Researcher: The target is a PIN domain-containing protein: MRYVIDSYAWLEYFMGTVAGMKVKEIIDSIDYEKLTPTICVAEIYAKVLRVEGSEKAELQRAFIKSRSALIPLTEKIAVEAARIDVEMKRKIPGWGMTDSIVLSTARIKKAKVLTGDEHFQNLPETEFIKQRKSS

The starting minibinder is: NSFLDDYDFFDADADELIERISDERLRRAIKKAVSEGVEFTTYDVIEILFYVFIRGRDPEDAVREVIRRLRRRQ

Modelled complex:
């Protein structure tokens, strides 16, 4: 089974929260393929650099690379992300281009998205790391 | 305030990365394991650094945990 691990999931893991423990289970398992879109690396690095400094940002980048495959924003992923973006912005307030790239990566790689971002909560590709709201 | 002299984790082999660790207690703990026959990859050293500097684990506890994970891999 394959998981795209987004910025939300990585940050929860790094902080050691309750939601991050579900992420830990997947990251630590040899049974799962872990994929990280490079746009998520950019988001994580920028946040950690701002709050924690360059040494911790570099260490967290190295850890992500050691525990997952980095997936670049290829032309194929970008074009599919554009299609997703047009569709999803009509349906979900606050849906961003980064959300589209994450979902595109997951669809092309036939992976689930491991996230706690509520934009993804009801999507079939989602492995949600927080307690779900009743639907 | 720096835990490494150099940020390039992947240009160095594990032995070189260990020597760059500025935290003396951590470097000593890792070197002790190496002297006892443990072979760390660069990825293992990155995991130790993560546990110590990101998760705040005690250096000796972090080294023991990584040894346990390494042995399961073999």
């Amino acid at each position: 089974m394959r998981y795209v691990i987004d910025s939300y999931a990585w940050l929860e893991y790094f902080m050691g929260t309750v939601a991050g423990m579900k992420v830990k289970e997947i990251i630590d398992s040899i049974d799962y393929e872990k994929l990280t879109p490079t746009i998520c690396v950019a988001e994580i690095y920028a946040k950690v650099l701002r709050v924690e400094g360059s040494e911790k940002a570099e260490l967290q980048r190295a850890f992500i690379k050691s525990r997952s495959a980095l997936i670049p924003l290829t032309e194929k992923i970008a074009v599919e992300a554009a299609r997703i973006d047009v569709e999803m912005k009509r349906k979900i307030p606050g849906w961003g281009m980064t959300d589209s790239i994450v979902l595109s990566t997951a669809r092309i790689k036939k992976a689930k998205v491991l996230t706690g971002d509520e934009h993804f909560q009801n999507l079939p590709e989602t492995e949600f790391i927080k307690q779900r709201k009743s639907s | 305030n720096s835990f490494l002299d150099d940020y390039d984790f992947f240009d160095a082999d594990a032995d070189e990365l260990i020597e760059r660790i500025s935290d003396e207690r951590l470097r000593r703990a890792i070197k002790k394991a190496v002297s006892e026959g443990v072979e760390f990859t660069t990825y293992d050293v990155i995991e130790i650094l993560f546990y110590v500097f990101i998760r705040g684990r005690d250096p000796e506890d972090a080294v023991r945990e990584v040894i346990r994970r390494l042995r399961r891999r073999q």

Modeller: All structures and changes in binding discussed here are computed, and none is confirmed by measurement.

Researcher: The first step is N1Y/I46M/F50L/R55V. Binder N1 grazes target E55, I46 rests on target A62 and F63, F50 on target Y13, F14 and F63, and R55 hydrogen-bonds to the target Y13 backbone. Is this a better binder than the template, our best design so far?

Modeller: No, it is predicted to be poorer. No reliable placement on the target emerges. Valine cannot make arginine's side-chain hydrogen bond, and two hydrophobic contacts change shape, but the cause could lie with any of the mutations.

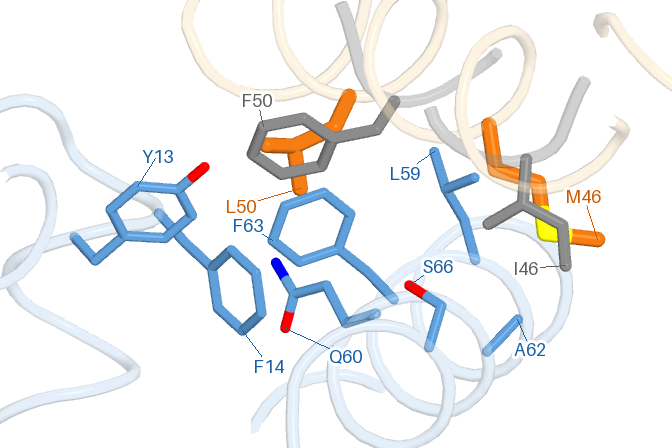
Binder F50L and I46M near target Y13, F14, A62 and F63, with old side chains gray, new ones orange and target residues blue. Dashes in these pictures mark polar contacts in a single prediction; some don't hold up in repeat predictions, and the text doesn't count them.

Researcher: In S2Y/I46F, the serine being replaced hydrogen-bonds to target E55, and I46 lies against target A62 and F63. Is it worth synthesizing for tighter binding?

Modeller: No, it is expected to bind worse, and its position is uncertain. Both replacements are bulky rings, which may not fit where smaller residues sit.

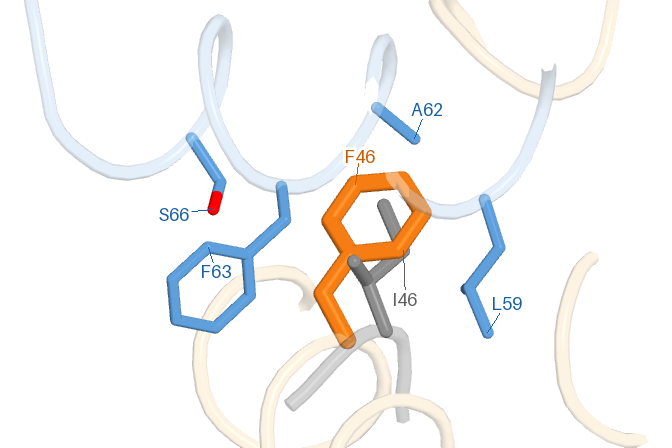
Binder I46F beside target L59, A62, F63 and S66.

Researcher: F3H/Y7V/F9Y/R55I changes three binder loop residues that together cover target E55, E58, L59 and A62, with hydrogen bonds to target S54 and E55. It also replaces the arginine bonded to target Y13. Harmful or helpful?

Modeller: Harmful, by prediction, with no dependable docking. Making the phenylalanines more polar could weaken their cover of target L59, though losing the tyrosine or arginine might matter as much.

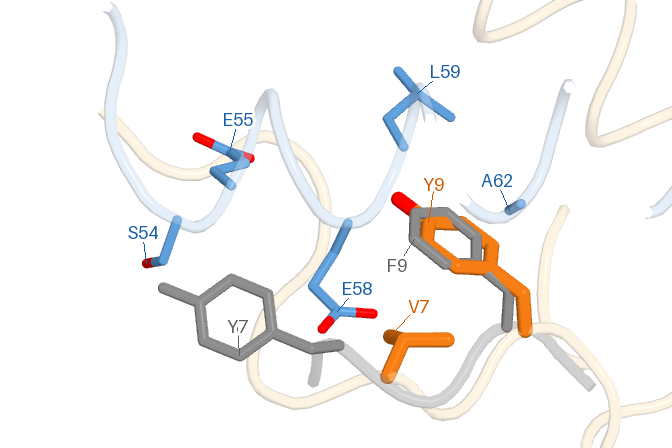
Binder F9Y and Y7V with target S54, E55, E58, L59 and A62.

Researcher: What happens with F3V/Y43I/F53H/R55D? Binder F3 contacts target E55 and L59, Y43 leans on target S66, F53 brushes target K56 and L59, and R55 still holds target Y13.

Modeller: Predicted binding weakens, and the complex is poorly defined. Aspartate cannot donate a hydrogen bond to a backbone carbonyl as arginine can. Every variant so far that replaces binder R55 fares worse, but always with other mutations present.

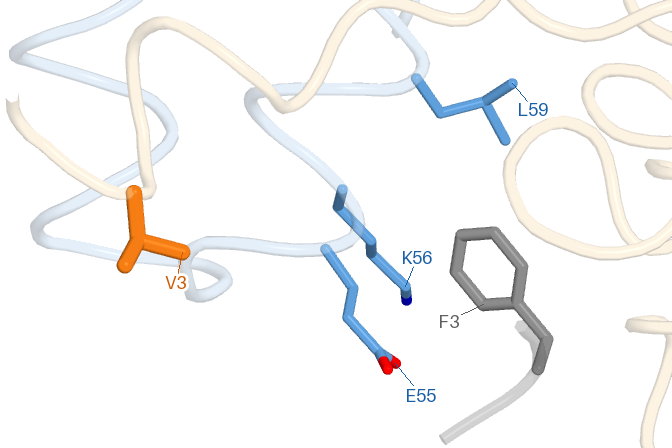
Binder F3V, overlaid on the template's pose, by target E55, K56 and L59.

Researcher: F50I/F53N replaces the ring against target Y13, F14 and F63 and the one skimming target K56 and L59. True or false: it no longer binds as well as the template.

Modeller: True, it is predicted to bind less well, with no settled orientation. Removing two rings from binder helix 3 may leave too little hydrophobic surface, but this step cannot separate them.

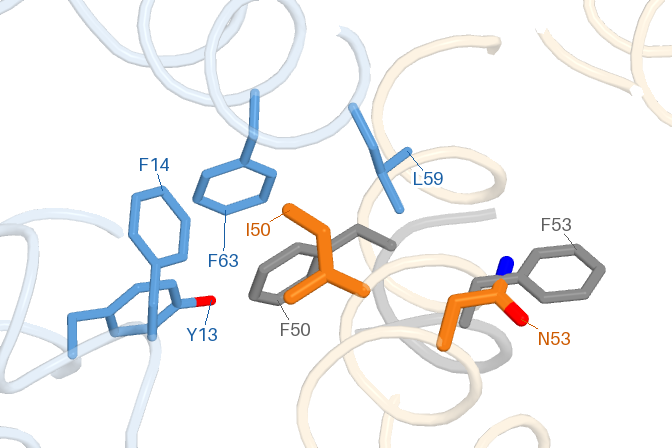
Binder F50I and F53N with target Y13, F14, L59 and F63.

Researcher: F50I/R69Y makes the same change at binder position 50. R69, in binder helix 4, forms a salt bridge with target D28 but lies close to positively charged target R67. Is this a better binder?

Modeller: Yes, far better in the prediction, and it becomes the template. I50 nestles against target F14, L59 and F63, and Y69 lies on target K24. Binder Y43 gains target F63 and R67, and binder E47 hydrogen-bonds to target Y13, while binder I46 loses target A62. Relieving charge repulsion and reseating helix 3 may both contribute. Since F50I appears in a loss and a gain, its effect cannot be judged apart from its partners.

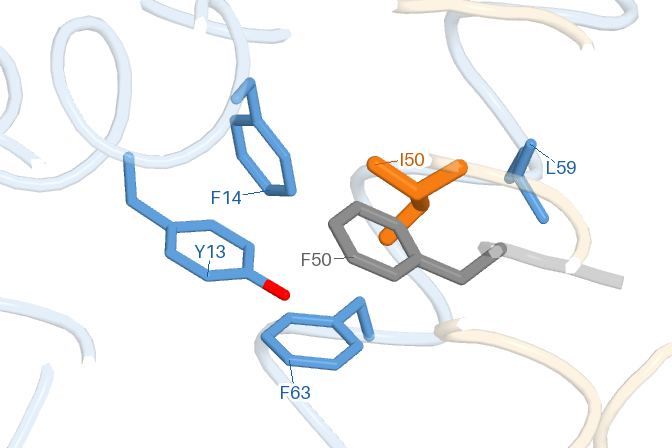
Binder F50I among target Y13, F14, L59 and F63.

Researcher: Is F9Y/F10W/R55Q/Y69F worth making? Binder F9 covers target E58, L59 and A62, and F10 covers target R61, A62 and K65. R55 now bonds to the backbone of target Y13 and F14 and touches G16, while Y69 meets target K24.

Modeller: No, it is expected to bind far worse. Y9 has no lasting target contact, W10 shifts to target L59 and A62, and Q55 keeps only the bond to target Y13. F69 stays on target K24, and binder Y51 gains a hydrogen bond there. The rearranged loop and weaker backbone grip are plausible causes.

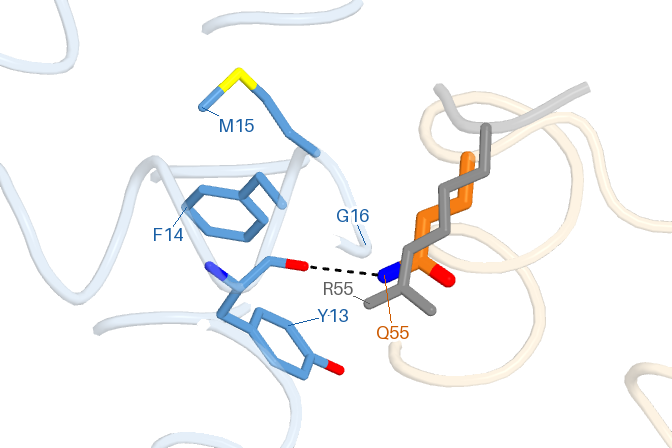
Binder R55Q beside target Y13, F14, M15 and G16.

Researcher: In K31R/E47D, binder K31 has no stable contact with the target. E47 hydrogen-bonds to target Y13, pairs with target K24 and touches target F63, with the like-charged D28 nearby. Does this harm or help?

Modeller: The predicted harm is large, and no trustworthy complex forms. Aspartate keeps the charge but is one carbon shorter and less favorable in helices. I suspect it cannot reach those partners, although K31R is not excluded.

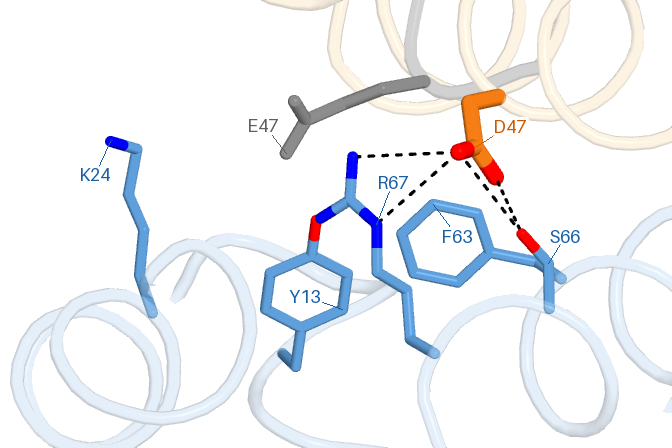
Binder E47D with target Y13, K24, F63 and R67.

Researcher: What if we take N1K/I54H? Binder N1 only grazes target E55, while I54 sits against target F14, K56 and L59.

Modeller: Computed binding gets much weaker. K1 remains marginal. H54 still touches target F14 and hydrogen-bonds to its backbone and to target Q60, but leaves target K56 and L59. The new polar bonds probably fail to repay the lost hydrophobic packing.

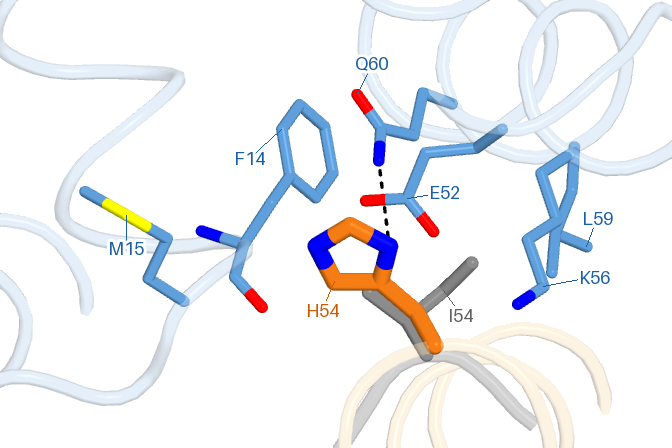
Binder I54H near target F14, K56, L59 and Q60.

Researcher: F10Y/I50V alters the ring over target R61, A62 and K65 and the isoleucine on target F14, L59 and F63. True or false: it binds less well than the template.

Modeller: False, it is predicted to bind about as well, and the template stays. V50 keeps the same partners, Y10 retains only target A62, and binder I46 regains that alanine. Valine branches close to the backbone like isoleucine, which may explain the tolerance.

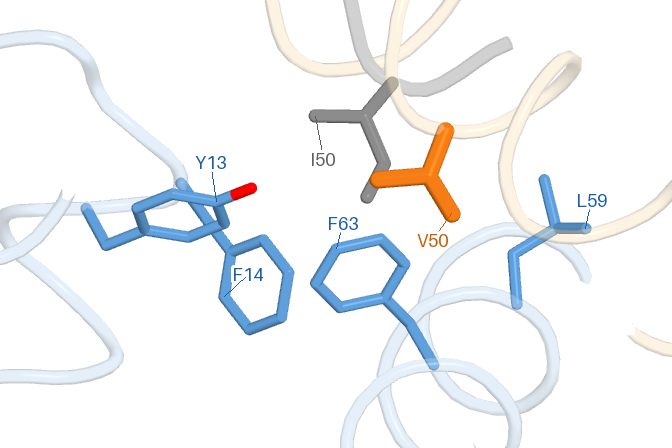
Binder I50V with target Y13, F14, L59 and F63.

Researcher: F9I/Y51G replaces the ring on target E58, L59 and A62 and a tyrosine that lightly touches target Y13 and K24. Does it beat the template?

Modeller: No, it is predicted to be much poorer, and its placement is unresolved. Isoleucine may cover less of that surface, and glycine tends to destabilize helices, so even a peripheral position could matter.

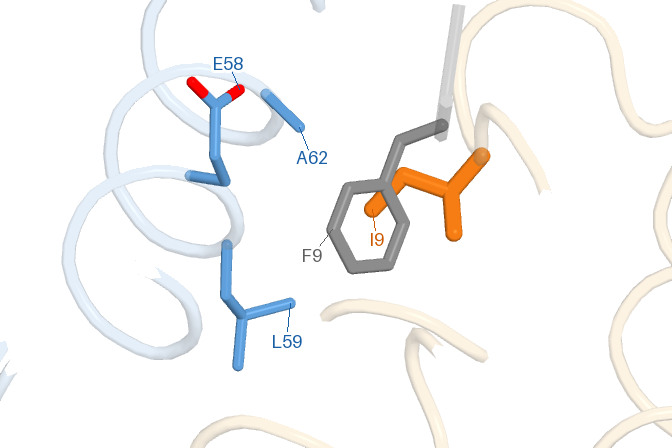
Binder F9I against target E58, L59 and A62.

Researcher: Would L4E/E47D/F53A/I54S be worth synthesizing? Binder L4 bonds through its backbone to target E55, E47 engages target Y13, K24 and F63, F53 brushes target K56, and I54 contacts target F14, K56 and L59.

Modeller: No, much weaker binding is expected, with no reliable arrangement. The mutations shorten the glutamate again, strip hydrophobic bulk from helix 3 and put a negative charge near target E55. Any of these could be responsible.

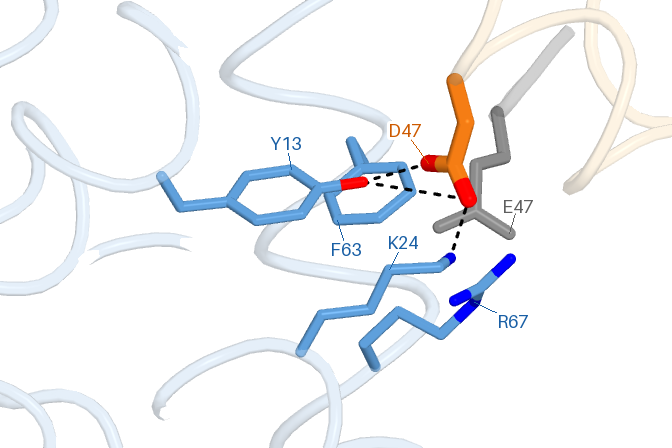
Binder E47D alongside target Y13, K24, F63 and R67.

Researcher: In L49Y/I50L, both original residues touch target L59, and I50 also meets target F14 and F63. Harmful or helpful?

Modeller: Very harmful in the prediction, leaving the docking uncertain. Tyrosine may crowd target L59, and leucine, though the same size as isoleucine, branches differently and may fit less well.

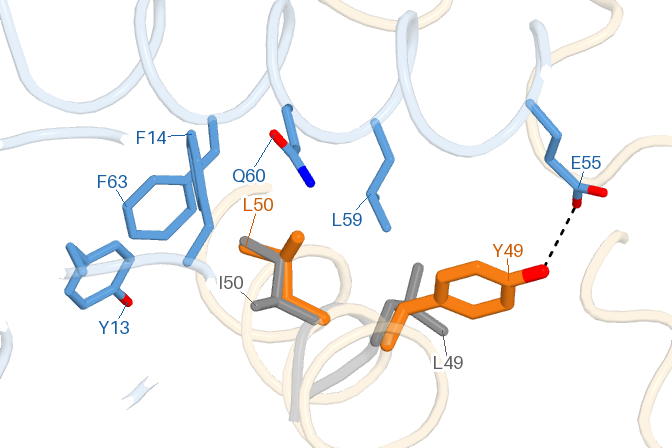
Binder I50L and L49Y around target F14, L59 and F63.

Researcher: What does F3N/L4I/D13T/Y43S do? Binder F3 and L4 bond through their backbones to target E55, F3 also covers target L59, and D13 has no regular partner. Y43 hydrogen-bonds to target D28 and R67 and lies on target F63 and R67.

Modeller: Predicted binding is roughly unchanged, so we keep the template. N3 and T13 make no persistent contact, and I4 just reaches target E58. S43 hydrogen-bonds to target S66 and R67, binder D44 pairs with target R67, and binder I46 meets target A62. Gains along helix 3 may offset losses in the loop.

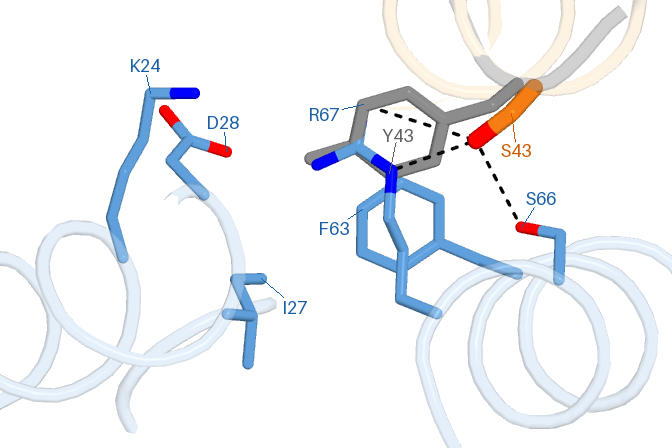
Binder Y43S near target D28, F63, S66 and R67.

Researcher: F10D/Y43S replaces that same tyrosine and the phenylalanine over target R61, A62 and K65. True or false: it no longer matches the template's binding.

Modeller: False, it is predicted to bind better, and it is the new template. D10 forms salt bridges with target R61 and K65. S43 again bonds to target S66 and R67, and the binder D44 and I46 contacts reappear. An acid plausibly suits that basic patch better than a ring, and serine may let the helix settle closer, but neither mutation is tested alone.

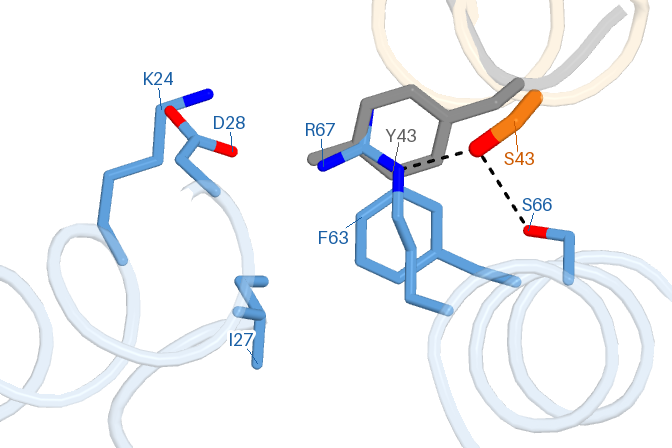
Binder Y43S with target F63, S66 and R67.

Researcher: Is L4Y/D10N/D44M/I50M a better binder? Binder L4 bonds to target E55, D10 pairs with target R61 and K65, D44 pairs with target R67, and I50 contacts target Y13, F14, L59 and F63.

Modeller: No, it is computed to be far poorer, without a well-defined complex. Neutralizing both aspartates removes their capacity for salt bridges, a likely cost. Flexible methionine at position 50 or the larger ring at position 4 could add to it.

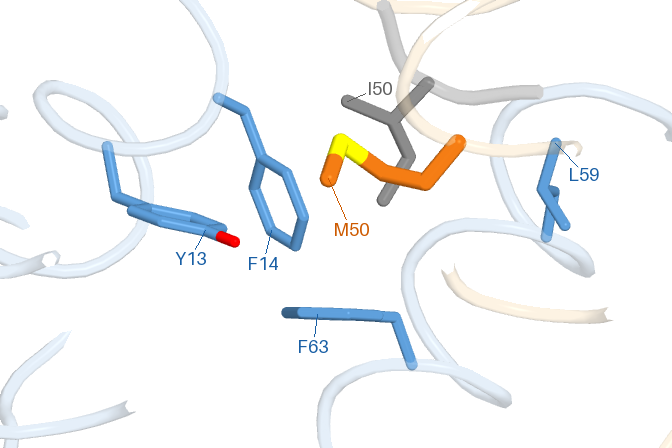
Binder I50M among target Y13, F14, L59 and F63.

Researcher: Is L4M/Y7S/S22K/K32R worth making? Binder L4 has its backbone bond to target E55, Y7 lies along target S54, E55 and E58, and S22 and K32 have no consistent target contact.

Modeller: Likely yes, since predicted binding improves, and it becomes the template. M4 keeps the backbone bond and adds packing against target E55. S7 only skims target E55 and E58, and K22 and R32 remain unengaged. The methionine may help, but the contacts do not clearly explain the gain.

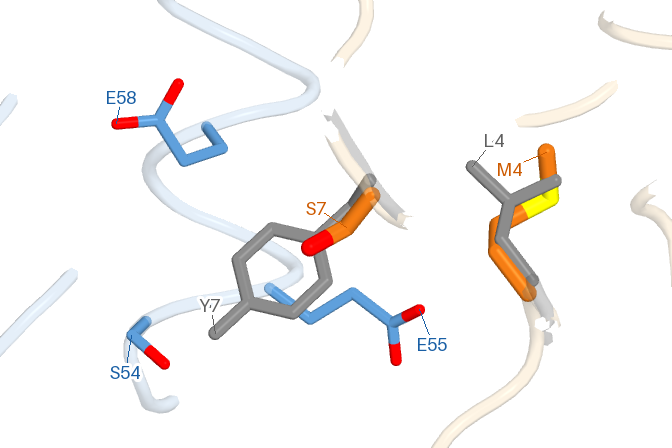
Binder Y7S and L4M by target S54, E55 and E58.

Researcher: Which design is best overall?

Modeller: That last template, which carries L4M/Y7S/F10D/S22K/K32R/Y43S/F50I/R69Y. It is predicted to bind far better than the start, with a confidently modelled interface: NSFMDDSDFDDADADELIERIKDERLRRAIKRAVSEGVEFTTSDVIEILIYVFIRGRDPEDAVREVIRYLRRRQ

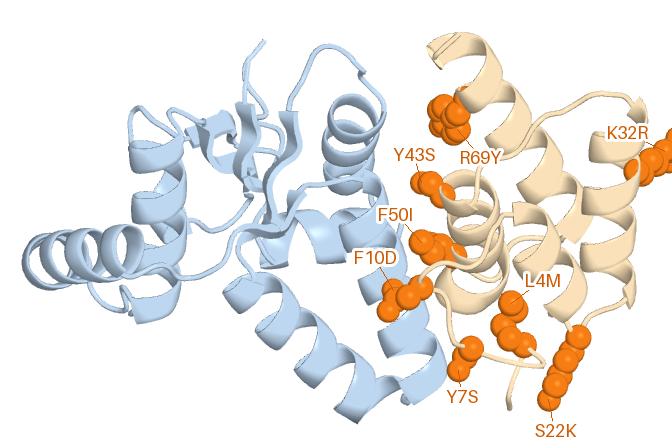
The whole final complex, with the target pale blue, the binder pale orange and side chains that differ from the start as orange spheres.

Researcher: What does this target want from a binder?

Modeller: The predictions favor hydrophobic cover of target F14, L59, A62 and F63, supplied by binder F9, I46, L49, I54 and isoleucine or valine at position 50. Around that core, they favor acids facing the target's basic residues: binder D10 for R61 and K65, D44 for R67, and E47 for K24 and R67. Binder S43 hydrogen-bonds to target S66 and R67, R55 holds the backbone of target Y13 and F14, Y69 rests on target K24, and binder residues 2 to 4 hydrogen-bond to target E55.

They disfavor shortening binder E47, replacing R55 or F9, neutralizing the aspartates, putting polar residues at position 54, or adding rings at 46 or 49. Every step combines mutations, so each single-position preference remains an inference.